User: A phenylalanine sits in a loop beside a stretch of strands at this site on an alkaline metalloendoprotease from Gammaproteobacteria. I have a 79-residue minibinder to go with it.

Target sequence: MFVFGASSDSNRAGQDTIRDFVSGQDKIDVSAISTLSALQFVNAFSGHAGEAILNYNQSSNLGSLAIDFTGQGAGEFLVGTVGQAFAADIIV

Starting binder: SSLDRALFMARVGIFGVNEPQMRQLLRFIEEARGSIGRRDARELLRLIRRIMRSEDFRGLSPELRRRAREAVRFLERRA

Co-folded model of the target and the binder:
């Protein structure tokens, strides 16, 4: 379980990377900073609050979760993973 | 700011990039042209060059790859 208390806990200059992420065992919990009931997973931000980009590059085994909590058109939250995370692994 | 958005999307791109994401990154850079200082240009260059070495980048359309190279040339003049 990886819990984040504020969007600044993992942002651009000092973003965390979860090195041993195991889907189905590990969770990314952003419920403490989200007022949303669900995320909308998209391929690019459109300016709507609650959009999330969930990336994974199979050749590098690196992934990322980016969330636009406020609808700014780019995210306020970014965390990297070593290992693939899926939407079901994210607690909003 | 468009500069902050460009930096954020470039950092996302380190983990992987697709057509809409690259298009959005390049648009933010274009919108921020007048406000990109030397330090930010160097950081964007570092990130974009790393993205351009990835397999994801090689799979992008020729048009987006060309726009990325143009953005690199612009940033090199600022850096």
């Amino acid at each position: 379980m990886f819990v984040f208390g504020a969007s600044s806990d993992s942002n651009r200059a000092g973003q965390d990377t979860i090195r041993d992420f195991v889907s189905g065992q590990d969770k990314i919990d952003v419920s403490a900073i989200s007022t949303l009931s669900a995320l909308q997973f998209v391929n690019a931000f459109s300016g709507h609050a609650g959009e999330a980009i969930l990336n994974y590059n199979q050749s590098s085994n690196l992934g990322s979760l980016a969330i636009d909590f406020t609808g700014q058109g780019a995210g306020e939250f970014l965390v990297g993973t070593v290992g693939q995370a899926f939407a079901a692994d994210i607690i909003v | 700011s468009s500069l902050d958005r460009a930096l954020f999307m470039a950092r996302v791109g380190i983990f992987g990039v697709n057509e809409p994401q690259m298009r959005q990154l390049l648009r933010f850079i274009e919108e921020a042209r007048g406000s990109i200082g030397r330090r930010d240009a160097r950081e964007l260059l570092r990130l974009i060059r790393r993205i351009m070495r990835s397999e994801d980048f090689r799979g992008l359309s020729p048009e987006l790859r060309r726009r990325a190279r143009e953005a690199v040339r612009f940033l090199e003049r600022r850096a």

Model: That phenylalanine is the target's F45. Every structure and binding change here is a computational prediction, not an observation. Each step changes the binder and is compared with the reference, the best design so far.

User: The binder's R5, in helix 1, hydrogen-bonds to the backbone of target Q72 and rests against A74. What's the predicted binding verdict on R5T?

Model: Unfavorable: weaker binding is predicted, and the variant cannot be placed reliably. Threonine is probably too short to keep that bond, and nothing else changes to compensate.

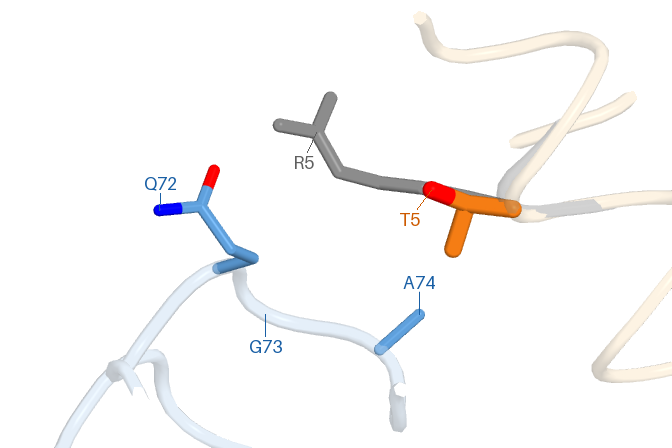
R5T laid onto the reference pose near target Q72, G73 and A74, with the old side chain gray, the new one orange and the target's residues blue. Throughout, dashed lines are the polar contacts of just the one model drawn; only those that persist from model to model count as bonds in the text.

User: Good or bad for binding: R5L, at the same spot by Q72 and A74?

Model: Bad, by prediction, and the pose is again uncertain. Leucine's side chain cannot hydrogen-bond, and its hydrophobic bulk apparently doesn't make up for that.

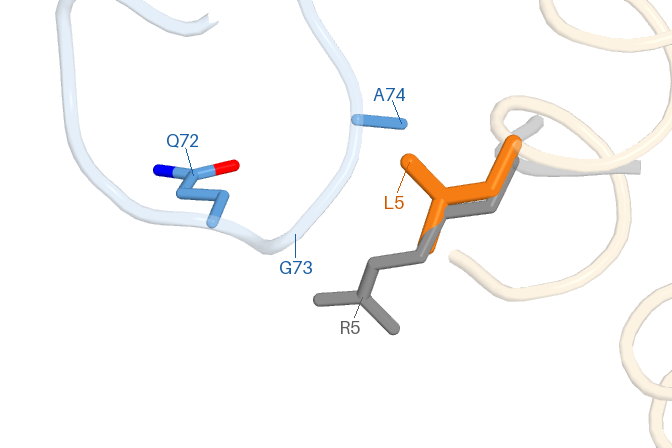
R5L beside target Q72, G73 and A74.

User: The binder's E55, in helix 4, has no lasting target contact. What happens to binding if we go with E55D?

Model: It is predicted to improve, so this becomes the reference. D55 hydrogen-bonds to target S59. The shorter side chain keeps the charge and may hold its carboxylate more steadily by that hydroxyl.

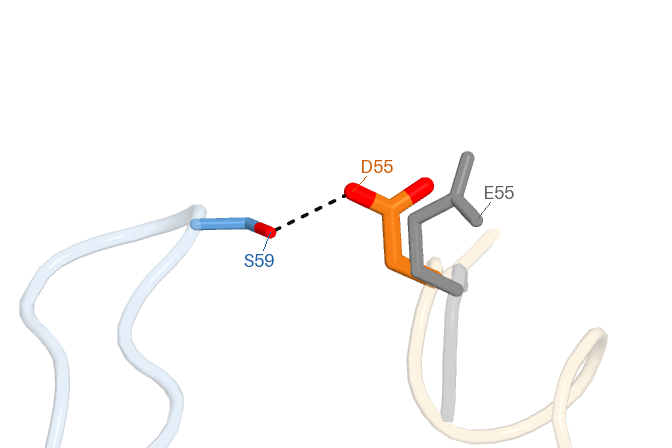
E55D beside target S59.

User: Binder R5 still meets Q72 and A74, V12 in helix 1 lies against target L78, and P20 in helix 2 grazes N43 and A44. Is R5S/V12M/P20A a help, a hindrance, or neither?

Model: A large predicted help, and all three changes carry forward. M12 reaches across target I53, A66 and L78. S5 loses the Q72 bond and only brushes A74, A20 just skims A44, and binder F8 loses its contact with A74. Methionine filling a hydrophobic patch on the strands is a plausible reason, but no change can be credited separately.

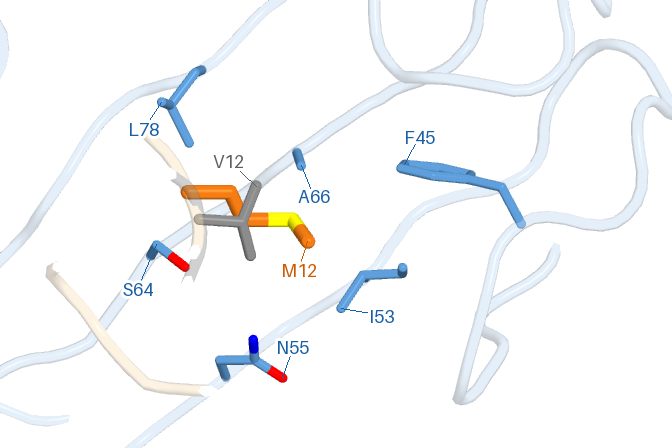
V12M among target F45, I53, N55, S64, A66 and L78.

User: The binder's F8, in helix 1, lies against target A66, G75, E76, F77 and L78. Is F8V expected to be affinity-enhancing or affinity-reducing?

Model: Expected to be strongly reducing, with no dependable pose. Valine is hydrophobic too, but probably cannot cover the surface that the flat ring spans.

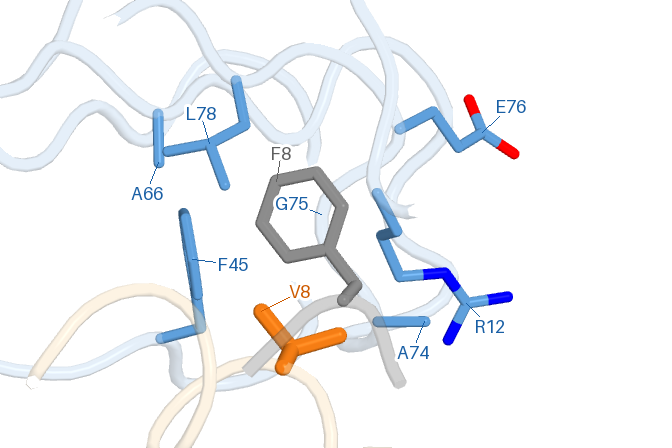
F8V near target A66, G75, E76 and L78.

User: Next door, the binder's M9 leans on target F45. Is the M9A variant an upgrade or a downgrade?

Model: A steep downgrade in predicted binding, and its placement is unresolved. Methionine fits well against aromatic rings, while alanine likely falls short of F45.

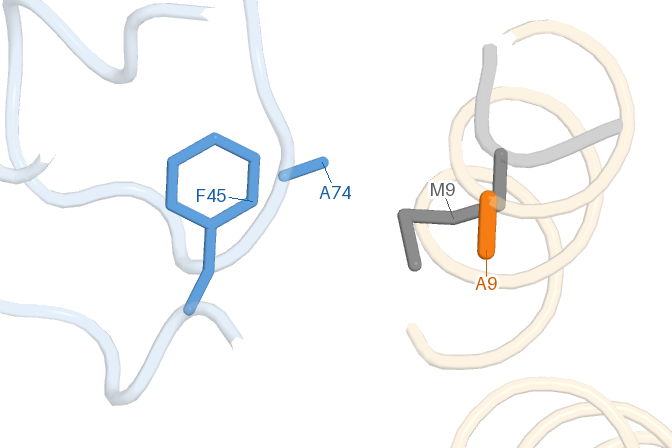
M9A beside target F45 and A74.

User: Binder R11 in helix 1 grazes target L78, M12 covers I53, A66 and L78, and V17 in the following loop brushes N55. What's the verdict on R11K/M12I/V17A?

Model: Very unfavorable: much weaker binding is predicted, without a trustworthy pose. M12 has the broadest contact of the three, making it a suspect, but this step cannot separate them.

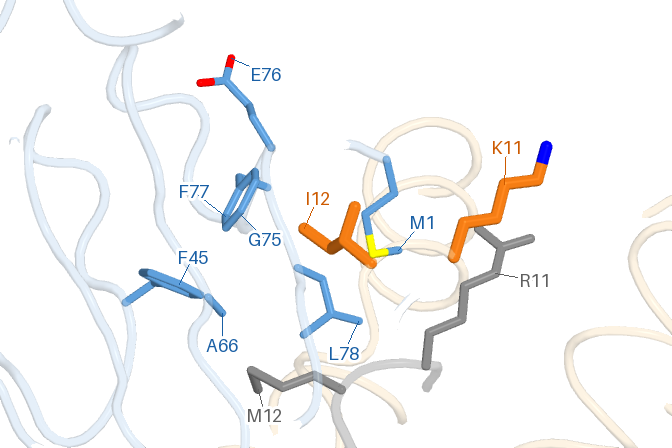
M12I and R11K laid onto the reference pose near target F45, A66, E76 and L78.

User: The binder's F28, in helix 2, lightly touches target G73 and A74. Good or bad: F28L?

Model: Bad for modelled binding. L28 holds no steady contact. Binder Q24 gains a hydrogen bond to the backbone of target G73, while D55 loses one it has in the reference to target N57. The ring may help seat the binder against the loop, though such light contact explains little.

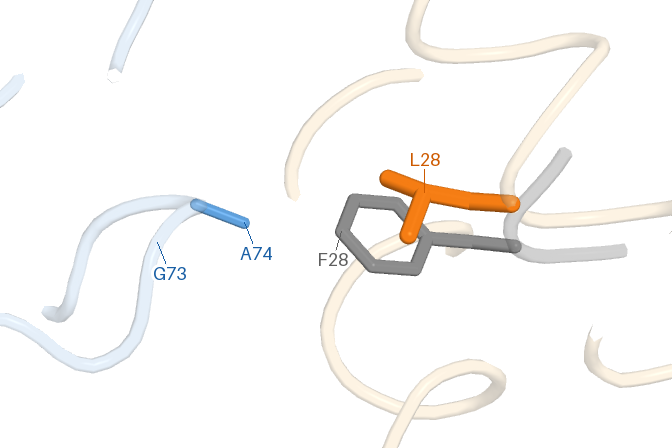
F28L beside target G73 and A74.

User: The backbone of binder G16, in a loop, hydrogen-bonds to target N55. Q24 bonds to the backbone of F45, and D56 in helix 4 to N57. What happens with G16Y/Q24K/D56Q?

Model: Predicted binding gets much weaker, and no clear pose emerges. Tyrosine could strain a glycine turn, and the other changes alter hydrogen-bonding groups and charge. Any of them could be responsible.

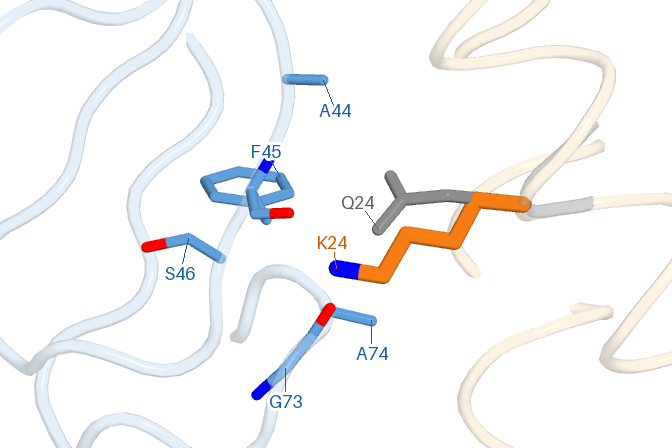
Q24K laid onto the reference pose near target A44, F45, S46, G73 and A74.

User: Binder S5 skims target A74, R11 skims L78, and D56 bonds to N57. Does S5W/R11M/D56H help, hinder, or neither?

Model: It is a major predicted hindrance, and the model cannot settle on a placement. Tryptophan may crowd the loop, or histidine may replace the carboxylate poorly, but neither is separated from R11M.

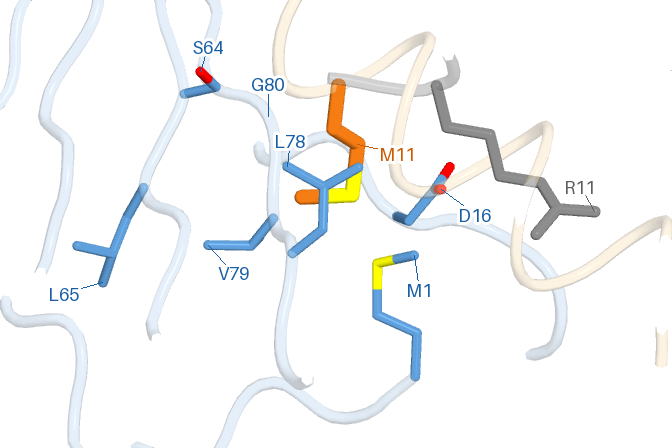
R11M laid onto the reference pose near target D16, S64, L78 and G80.

User: Binder M12 spans target I53, A66 and L78. Is M12I alone expected to enhance or reduce affinity?

Model: Expected to reduce it sharply, with the pose in doubt. Isoleucine, like the original valine, branches next to the backbone and probably lacks methionine's flexible reach. This change could by itself account for the R11K/M12I/V17A result.

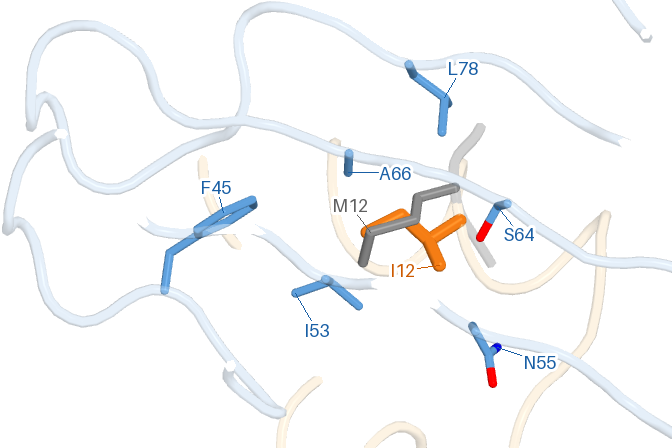
M12I among target F45, I53, N55, S64, A66 and L78.

User: The binder's N18, in the loop after helix 1, hydrogen-bonds to the backbone of target N43. Is N18D an upgrade or a downgrade?

Model: A large predicted downgrade, with no reliable pose. Asparagine can donate a hydrogen bond and aspartate normally cannot, so if the partner is a backbone carbonyl, the change puts a negative charge against it.

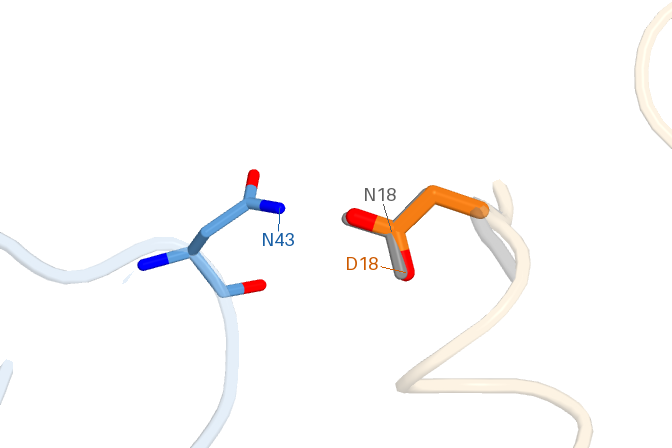
N18D laid onto the reference pose beside target N43.

User: The binder's I14, in helix 1, makes no steady target contact. What's the verdict on I14A?

Model: Favorable: stronger binding is predicted, and this is the new reference. A14 makes no steady contact either, so the interface doesn't explain the gain. Alanine's preference for helices might contribute.

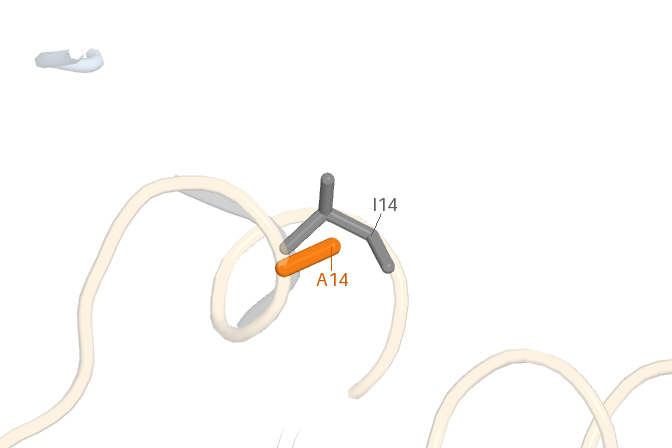
I14A, with no target residue close enough to draw.

User: Binder F8 still covers target A66 and G75 through L78. Good or bad: F8R?

Model: Very bad, in the prediction. R8 hydrogen-bonds to target Q72 and lies along A74 and E76, but gives up A66, G75, F77 and L78. As with valine, losing the ring's broad nonpolar cover seems to be the cost, and a new hydrogen bond doesn't repay it.

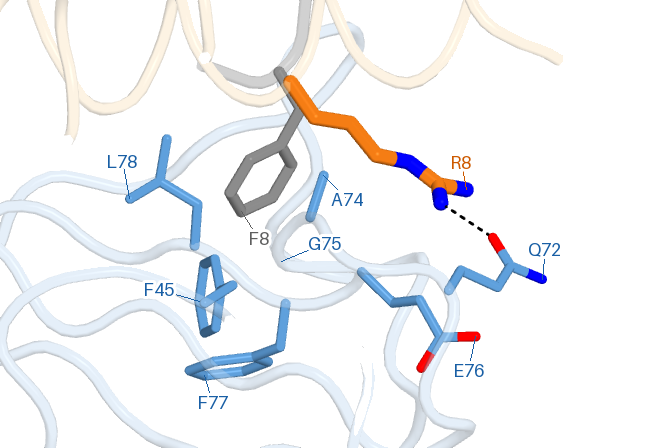
F8R near target Q72, A74, E76, F77 and L78.

User: Binder S5 makes only glancing contact with target A74. What happens if we go with S5Y?

Model: Predicted binding gets weaker. Y5 rests against target F45, D68, Q72 and G73, hydrogen-bonding to D68 and the backbone of G71, but the binder shifts. Its S1 gains a backbone bond with Q72, D4 meets G73, and F8 meets F45. Meanwhile F8 leaves L78, F15 leaves G63, and G16 loses its bond to N55. The ring seems to win loop contacts at the expense of more useful ones on the strands.

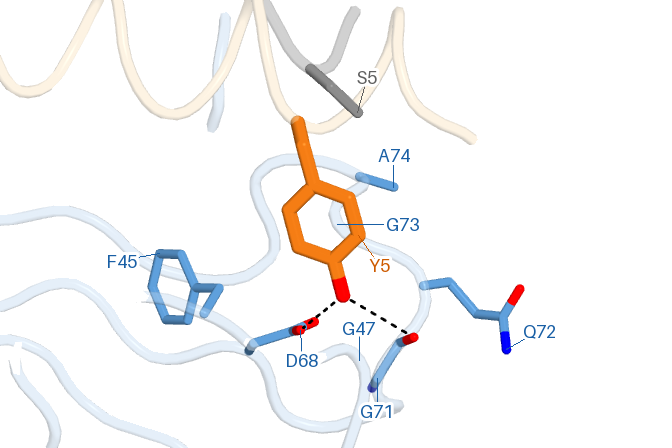
S5Y among target F45, D68, G71, Q72 and G73.

User: The binder's F15, in helix 1, lies on target G63, S64 and G80. Is F15R a help, a hindrance, or neither?

Model: A severe predicted hindrance, with its position on the target uncertain. Those small residues leave a flat surface that likely suits a ring better than a flexible, charged chain.

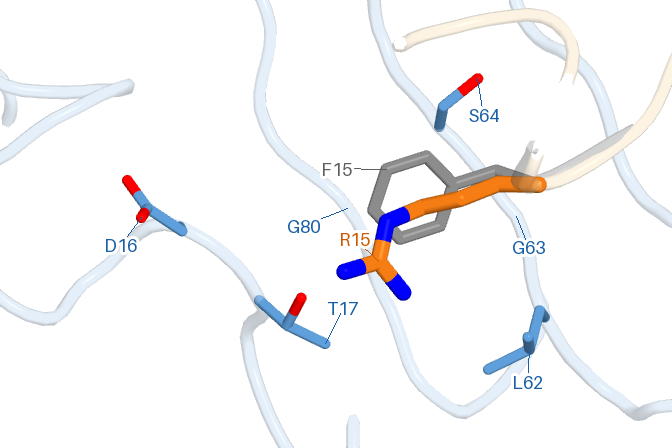
F15R laid onto the reference pose near target D16, T17, G63, S64 and G80.

User: Back at binder S5, by the edge of target A74, is S5F expected to enhance or reduce affinity?

Model: Expected to reduce it greatly, and no convincing pose appears. Phenylalanine may bring tyrosine's crowding without a hydroxyl to form compensating bonds.

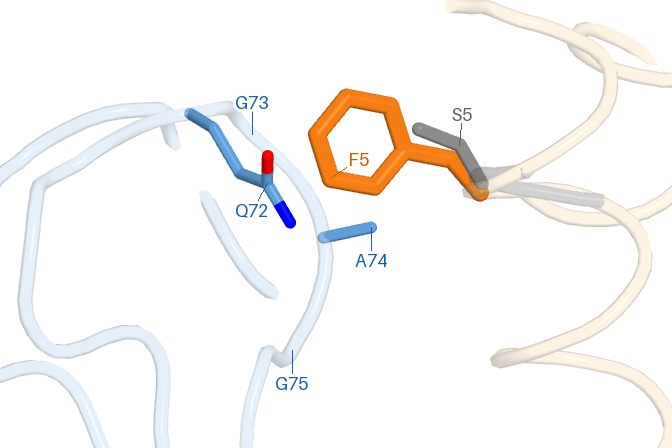
S5F laid onto the reference pose near target Q72, G73, A74 and G75.

User: Which design comes out best?

Model: The one carrying R5S/V12M/I14A/P20A/E55D. Its predicted binding is far better than the start's, and its interface is modelled with confidence.

Final binder: SSLDSALFMARMGAFGVNEAQMRQLLRFIEEARGSIGRRDARELLRLIRRIMRSDDFRGLSPELRRRAREAVRFLERRA

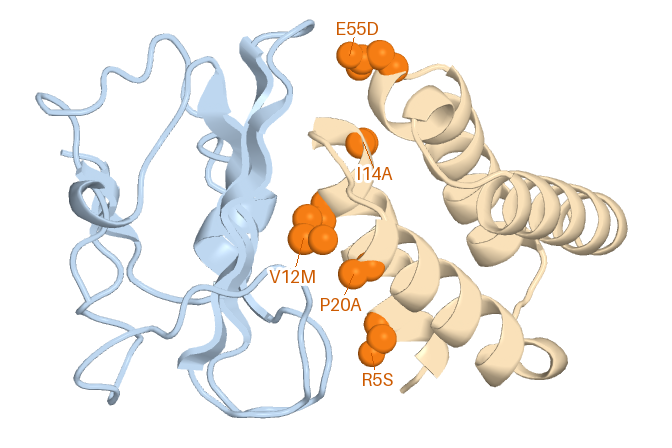
The final complex, with the target pale blue, the binder pale orange and the side chains that differ from the start as orange spheres.

User: What does this target want from a binder?

Model: The predictions favor a hydrophobic face on helix 1: an aromatic F8 over target A66 and G75 through L78, a flat F15 over G63, S64 and G80, and flexible methionines at 9, against F45, and 12, across I53, A66 and L78. Binder F28 adds contact with target A74.

Around that face they favor hydrogen bonding: binder N18 to the backbone of target N43, and a short acidic D55 to N57 and S59. The best design also bonds G16 to target N55, Q21 to N43 and N55, Q24 to F45, and D56 to N57, though none of these is tested alone. Alanine is favored over isoleucine at binder position 14, for unclear reasons.

The predictions argue against shrinking binder positions 8, 9 or 28, branching at 12, arginine at 8 or 15, and aspartate at 18. At position 5, threonine and leucine trail the starting arginine, and aromatic rings trail the later serine, even when they add contacts.